Designing a minibinder for a ricin B lectin domain-containing protein

The target is a ricin B lectin domain-containing protein from Agaricomycetes.

Target sequence: MMTITPGIYRIRNVATNQYLTPQGGYATAGRPVKFEDFNQEGAQKWKLGYFEELAGTYMIANYVTEVRLQPGIPASRRELPALEVNSVNFTWVIAQAPSGQGYFLVKGDEQDQVAEADATTGEPVLNDLDRSRGERRQMWIFEAAA

Starting binder sequence: MARRYRIPADATPEELAAQIRAVAEELPPDDSLIRDIRRSAREILAAGESRDVLRDFLRSVYRFVEGE

In silico complex, binder last:
């Protein structure tokens, strides 16, 4: 089983070729996460660490403020949860895609929900894992960023 | 139809925590999203978060409830 070593990373979506970044580059609790082009700012960096209470899972914390990457609460069941940073413990499983093009960011307590670049809005959301496991909008690259 | 969820501007952290607990327990655990909201409520209450964090979380839950 291939795993991502704990450390500091920028997280890039395979389909958009852009990076998870707190909106406006400011990582405070409740801030939406957006896709942005590469930048040198610390807020585009994320600390990946194991979550000891649930083996095989990670917490993904913003490098600057340590708020955690997680799905937000949508305005209704009809909307997908948009990704944000916030202060609760939320865990991810990082699983290599069969194609080898990248990794899925799987919701830590449900194996069928993943982070995705929404096809309609272009925003980072949580959505059902595509049954083919070949959807590039659901694949991510972890680029070491010491 | 009286689903008025109000957050007083001067609500204390204790009052916000009580409202979070109450609304989370009223949500029927009928799908994974609701279960996520209920779990997040328990974690944010256990973490001892600031008043602003509690208020923002409560506002998000109320918005969700009103959007249903």
């Amino acid at each position: 089983m291939m795993t991502i070593t704990p450390g500091i990373y920028r997280i890039r979506n395979v389909a958009t070729n852009q990076y998870l970044t707190p909106q406006g580059g400011y990582a405070t609790a409740g801030r939406p996460v957006k896709f942005e082009d590469f930048n040198q700012e610390g807020a585009q960096k994320w600390k990946l660490g194991y979550f000891e209470e649930l083996a095989g899972t990670y917490m993904i914390a913003n490098y600057v403020t340590e708020v955690r990457l997680q799905p937000g609460i949508p305005a209704s069941r009809r909307e997908l949860p948009a990704l944000e940073v916030n202060s609760v413990n939320f865990t991810w499983v990082i699983a290599q895609a069969p194609s080898g093009q990248g990794y899925f960011l799987v919701k830590g307590d449900e194996q069928d929900q993943v982070a995705e670049a929404d096809a309609t809005t272009g925003e980072p959301v949580l959505n059902d894992l595509d049954r083919s496991r070949g959807e590039r909008r659901q694949m991510w690259i972890f680029e070491a960023a010491a | 139809m009286a689903r008025r969820y109000r957050i007083p501007a001067d609500a204390t952290p204790e009052e916000l925590a009580a409202q979070i607990r109450a609304v989370a327990e009223e949500l029927p655990p009928d799908d994974s999203l609701i279960r996520d909201i209920r779990r997040s409520a328990r974690e944010i209450l256990a973490a001892g978060e600031s008043r602003d964090v509690l208020r923002d979380f409560l506002r998000s839950v109320y918005r969700f409830v009103e959007g249903e």

All structures and binding effects described here come from computation, and none has been measured.

Q: What does I37L+F64A do to the starting binder?

A: It brings a large predicted loss. The binder's I37, in helix 2, lies against the target's I73, while F64, in helix 3, covers the target's I73, P74, S76 and R77. Reshaping one side chain and removing the other's ring probably weakens this hydrophobic patch, and the binder can no longer be placed reliably. Both mutations are dropped, leaving the start as the best design so far.

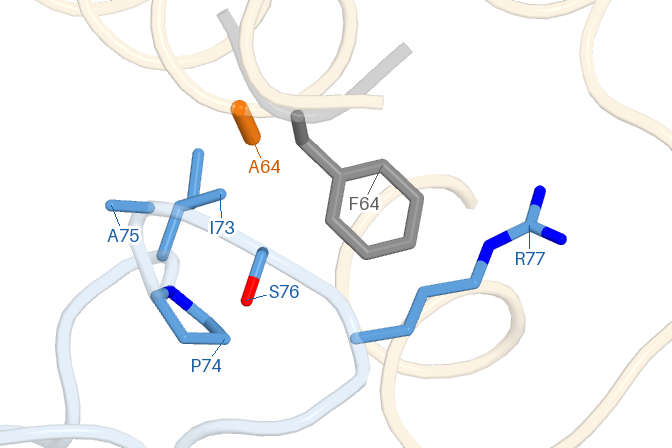
F64A beside the target's I73 to R77, with the old side chain gray, the new one orange and target residues blue. In every panel, a dashed line is a polar contact in that particular model; only those that persist from model to model count as bonds in the text.

Q: How does E49Q+F64I compare with the best design so far?

A: It comes out far behind in the prediction, with no dependable binding mode. The binder's loop residue E49 originally hydrogen-bonds to the target's S87. Glutamine could do likewise, so suspicion falls on isoleucine, which lacks the broad face of F64.

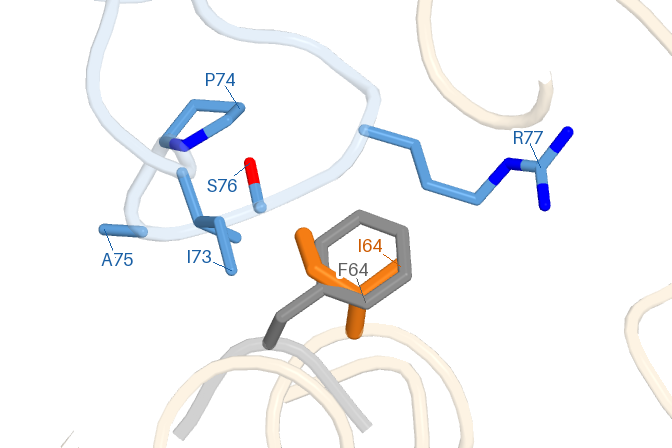
F64I with the target's I73 to R77.

Q: What about E49K+F64V?

A: This is a much poorer predicted binder, and its position is uncertain. Lysine reverses the binder's charge beside the target's S87, and valine offers less surface than F64. Either could contribute.

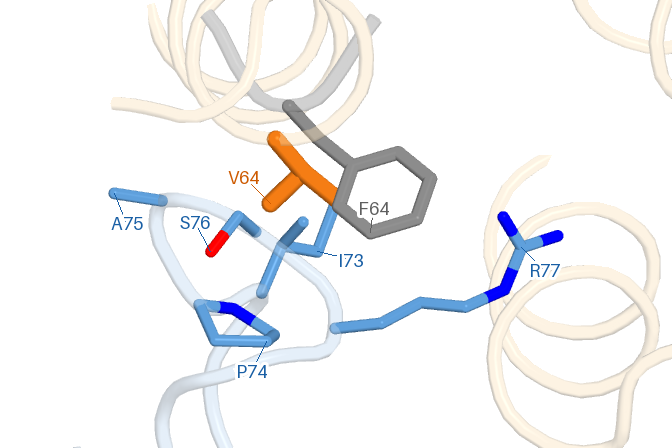
F64V, overlaid on the earlier pose, near the target's I73 to R77.

Q: What happens with E43L+S60W?

A: The predicted effect is strongly negative. Leucine cannot make the hydrogen bond from the binder's E43, in helix 2, to the target's N89 backbone. In helix 3, a bulky, rigid tryptophan replaces S60 next to the target's I73. It may fit badly, but no reliable complex emerges to show this.

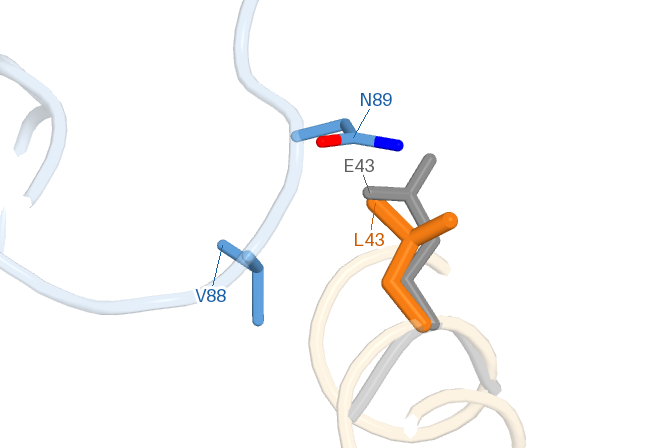
E43L, overlaid on the earlier pose, near the target's V88 and N89.

Q: How does V65L+G67S fare?

A: It comes out ahead in the prediction and becomes the best design so far. Late in helix 3, the binder's G67 made a backbone hydrogen bond to the target's R78. S67 instead bonds to the A75 backbone and rests against S76, so a small polar side chain may suit this loop. Neither residue at binder position 65 holds a steady contact. Elsewhere, the binder's V53 gains the target's A29, while I34 loses touch with the target's R77 and E68 loses its bond to that residue's backbone.

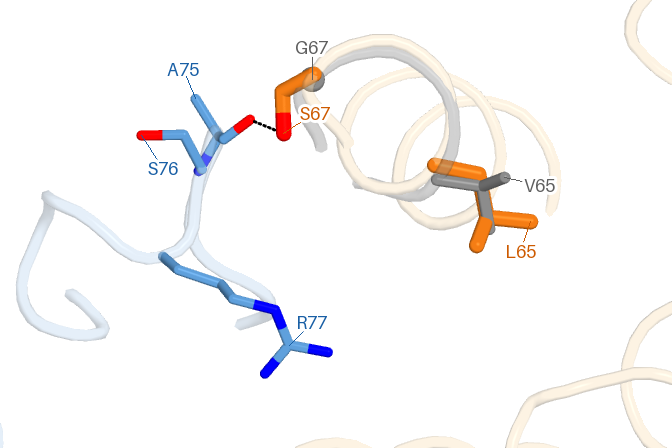
G67S and V65L with the target's A75, S76 and R77.

Q: From there, what does F64Q+S67E do?

A: It is expected to hurt badly, and the binder finds no convincing placement. Glutamine puts a polar group where F64 covered the target's I73, S76 and R77. Glutamate may also be too long to copy serine's bond to the target's A75.

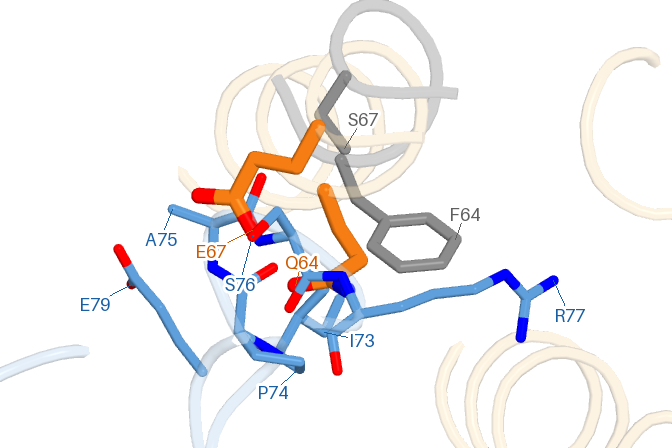
F64Q and S67E, overlaid on the earlier pose, near the target's I73 to R77 and E79.

Q: What is the effect of R35K+R63M?

A: Predicted binding is about unchanged, and neither mutation is kept. The binder's R35, in helix 2, only grazes the target's E110, and lysine makes no lasting contact. In helix 3, methionine leans on the target's A75 as R63 did, suggesting that this contact needs no charge.

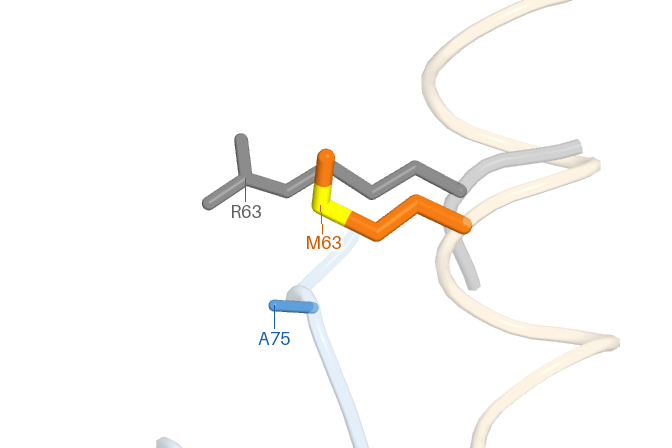
R63M with the target's A75.

Q: And R35K+F64Y?

A: The result is a predicted loss. K35 again has no steady partner. Y64 keeps the ring's contacts, adds the target's P74 and hydrogen-bonds to R77. The binder's I44 gains the target's V88, while V53 loses the target's A29. Since R35K was tolerated alongside R63M, tyrosine is the likelier cause, though its contacts do not explain the loss.

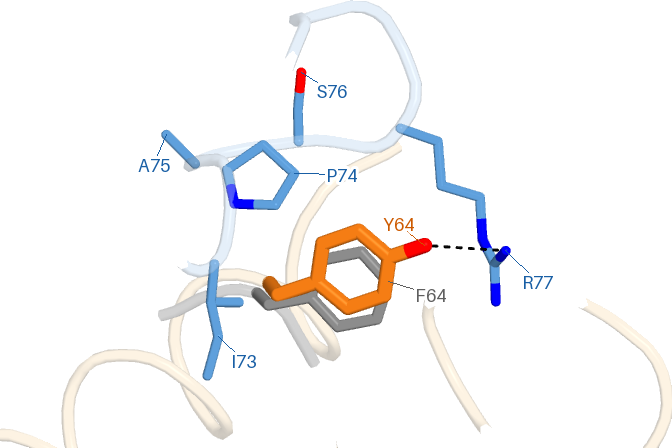
F64Y with the target's I73 to R77.

Q: How does E49L+F57A turn out?

A: It falls far behind in the prediction. L49 gives up the hydrogen bond to the target's S87 and merely brushes S87 and V88. Alanine in helix 3 loses the hold F57 had on the target's I73, and the binder's E43 loses its bond to the target's N89. Both polar and hydrophobic anchoring seem to suffer.

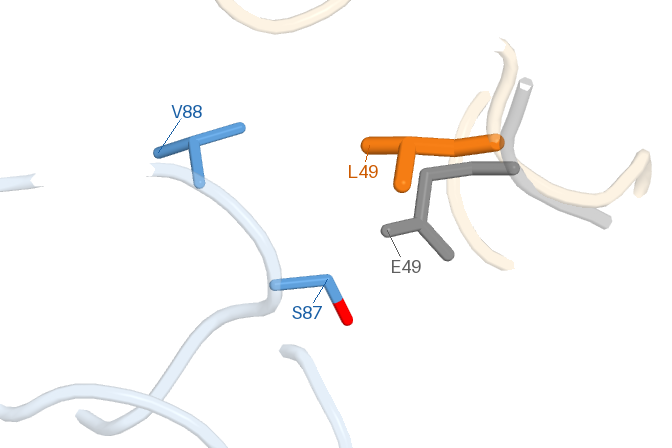
E49L with the target's S87 and V88.

Q: What does I44L+E68L change?

A: It gives a predicted gain, and both mutations join the best design so far. In helix 2, the binder's I44 only skimmed the target's N86 and V88, whereas leucine settles against V88. At the binder's tail, L68 gives up glutamate's salt bridge to the target's R77 but still lies along that residue. Better nonpolar fit may outweigh an exposed charge pair, though neither mutation is tested alone.

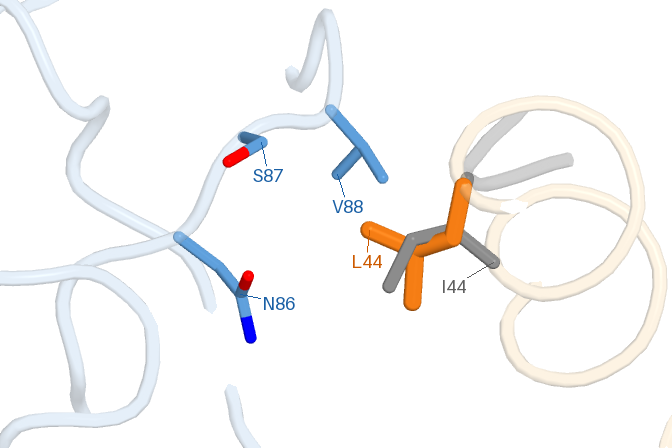
I44L with the target's N86, S87 and V88.

Q: What follows from S60L+F64V?

A: A large predicted loss follows, with no trustworthy pose. The binder's S60 and F64 both touch the target's I73, and extra hydrophobic bulk at one position apparently cannot make up for the ring lost at the other.

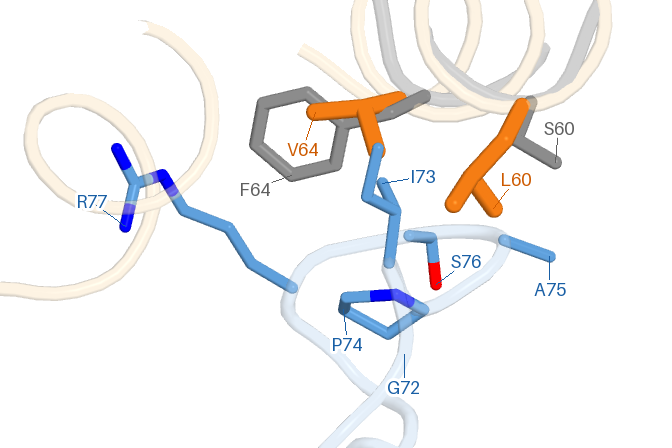
F64V and S60L, overlaid on the earlier pose, near the target's G72 to R77.

Q: How about D31Y+V53Y?

A: The design is a far poorer predicted binder and cannot be positioned with confidence. Tyrosine removes the salt bridge from the binder's loop residue D31 to the target's R77. The other tyrosine may crowd the target's A29, which the compact V53 touched from helix 3.

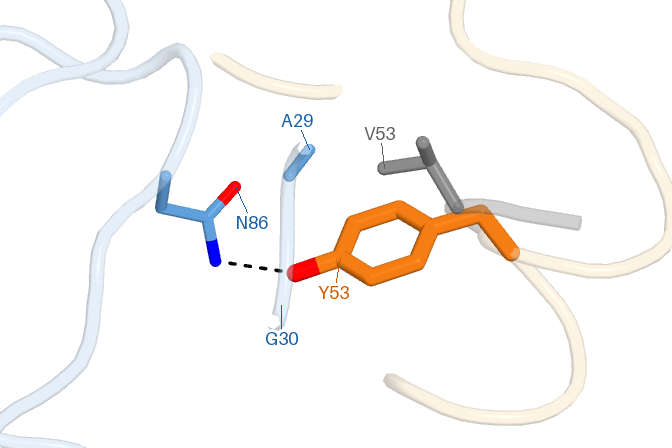
V53Y with the target's A29, G30 and N86.

Q: What does S40A+R59E do?

A: The prediction hardly moves, so neither is retained. In helix 2, the binder's S40 lightly touches the target's Q70 and V88, and alanine just grazes V88. Binder position 59 has no steady partner with either charge. E49 loses its snug contact with the target's S87, at little apparent cost.

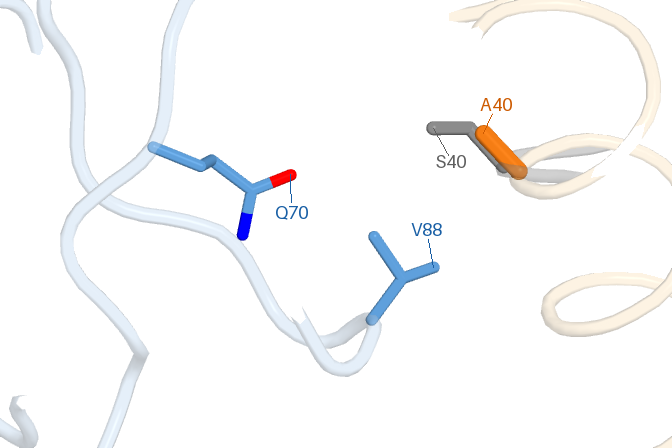
S40A with the target's Q70 and V88.

Q: Where does P28L+E49D land?

A: It lands behind in the prediction. The binder's loop loses the faint contact between P28 and the target's R77. D49 still hydrogen-bonds to the target's S87 but no longer nestles against it. The shorter reach or a loop loosened without proline could be responsible.

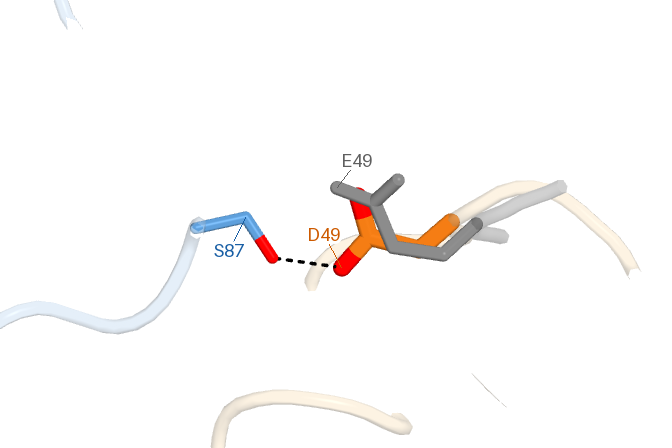
E49D with the target's S87.

Q: How does F57S+L68V perform?

A: The predicted effect is sharply negative, leaving the binding mode unresolved. Serine removes the binder's F57 ring from the target's I73, and valine has less reach toward the target's R77 than L68. The similar result with F57A points toward the missing ring.

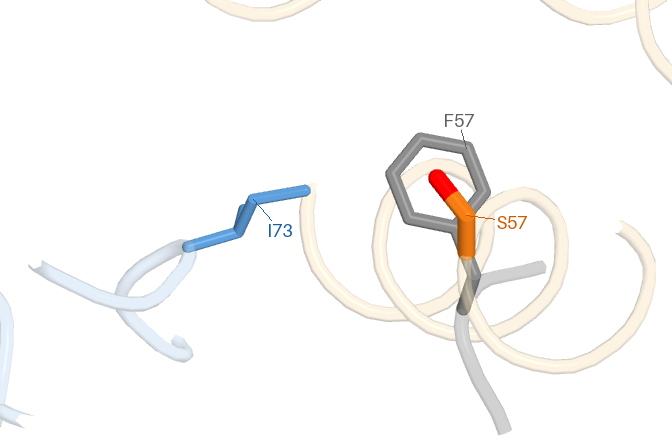
F57S with the target's I73.

Q: What comes of E43Q+S60R?

A: This is a better predicted binder and becomes the best design so far. Q43 keeps the contact with the target's V88 and the bond to the N89 backbone, and now also lies against N89. R60 still touches the target's I73, and adds a hydrogen bond to the G30 backbone and a salt bridge to E84. Arginine can reach and bond with these partners in a way leucine and tryptophan cannot, which may explain the gain, although Q43 could share the credit. The binder's S32 also gains a hydrogen bond to the target's Q113, while E49 sits less closely against the target's S87.

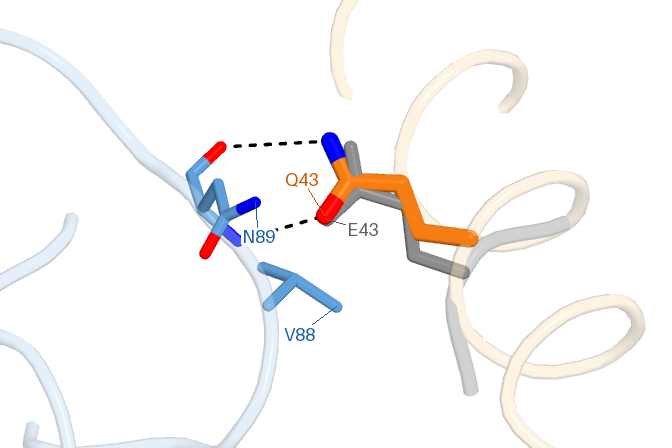
E43Q with the target's V88 and N89.

Q: What does S40G+F57Y do to that design?

A: It is expected to hurt greatly. G40 loses the light contacts with the target's Q70 and V88, and glycine may destabilize helix 2. Y57 meets the target's I73 just as phenylalanine did, so the contacts hardly account for so large a loss.

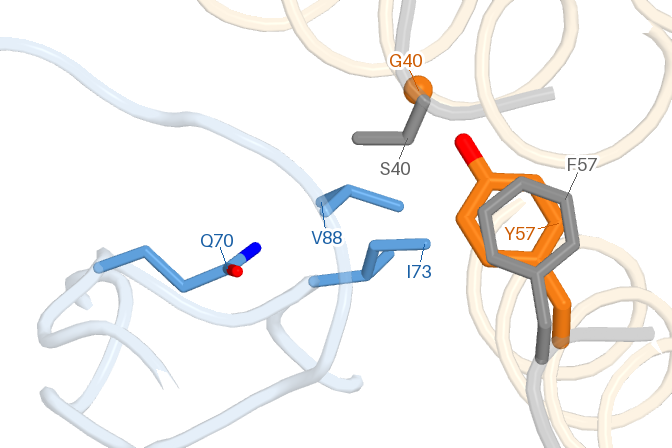
F57Y and S40G with the target's Q70, I73 and V88.

Q: How does D36Q+F57Y compare?

A: It comes out far behind in the prediction. In helix 2, Q36 trades the salt bridge to the target's K107 for a hydrogen bond to the P71 backbone. Y57 still touches the target's I73, and F64 gains the target's P74. The lost charge pair may matter, but both designs with F57Y suffer, hinting that its hydroxyl is poorly accommodated.

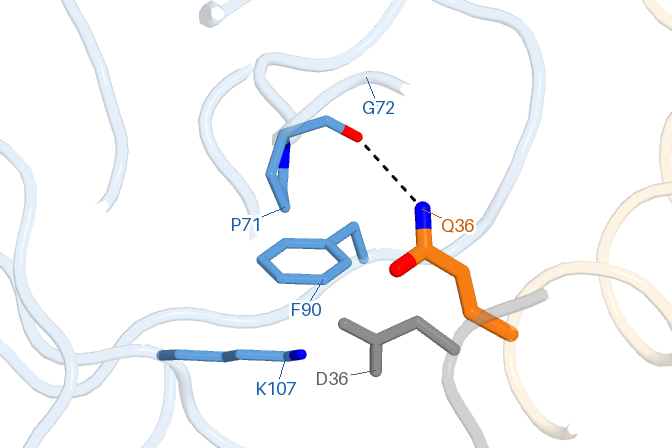
D36Q with the target's P71, G72, F90 and K107.

The best design overall carries E43Q+I44L+S60R+V65L+G67S+E68L. It is a much better predicted binder than the start, with a confidently modelled interface.

Final binder sequence: MARRYRIPADATPEELAAQIRAVAEELPPDDSLIRDIRRSARQLLAAGESRDVLRDFLRRVYRFLESL

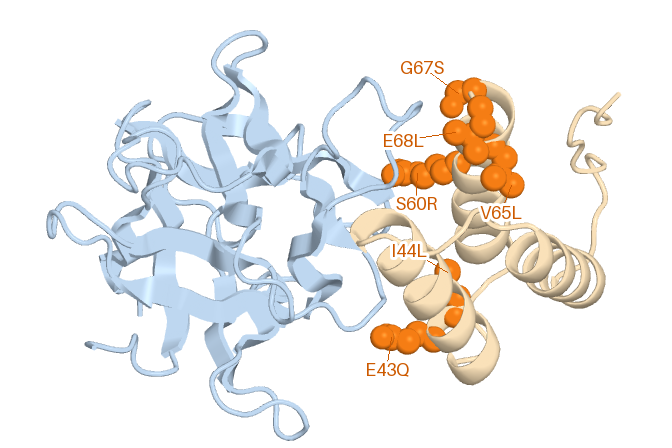
The whole final complex, with the target pale blue, the binder pale orange and side chains that differ from the start as orange spheres.

Because mutations came in pairs, single-position preferences are inferences. The predictions favor hydrophobic cover for the target's I73 to R77 loop, from the binder's L33, I37, F57, F64 and L68. Every design replacing either phenylalanine falls behind, even with tyrosine. Near the target's V88, they favor leucine at binder position 44 and a hydrogen-bonding glutamine at 43.

Around these patches, the predictions favor a long, positive R60 reaching the target's E84 and G30, a small polar S67 beside the target's A75, and E49 beside the target's S87. They also favor keeping the acidic D31 and D36 opposite the target's R77 and K107. Binder positions 35, 59 and 63 appear more forgiving. The changes to avoid are shrinking the aromatic rings, adding polar groups to them, and removing those salt bridges.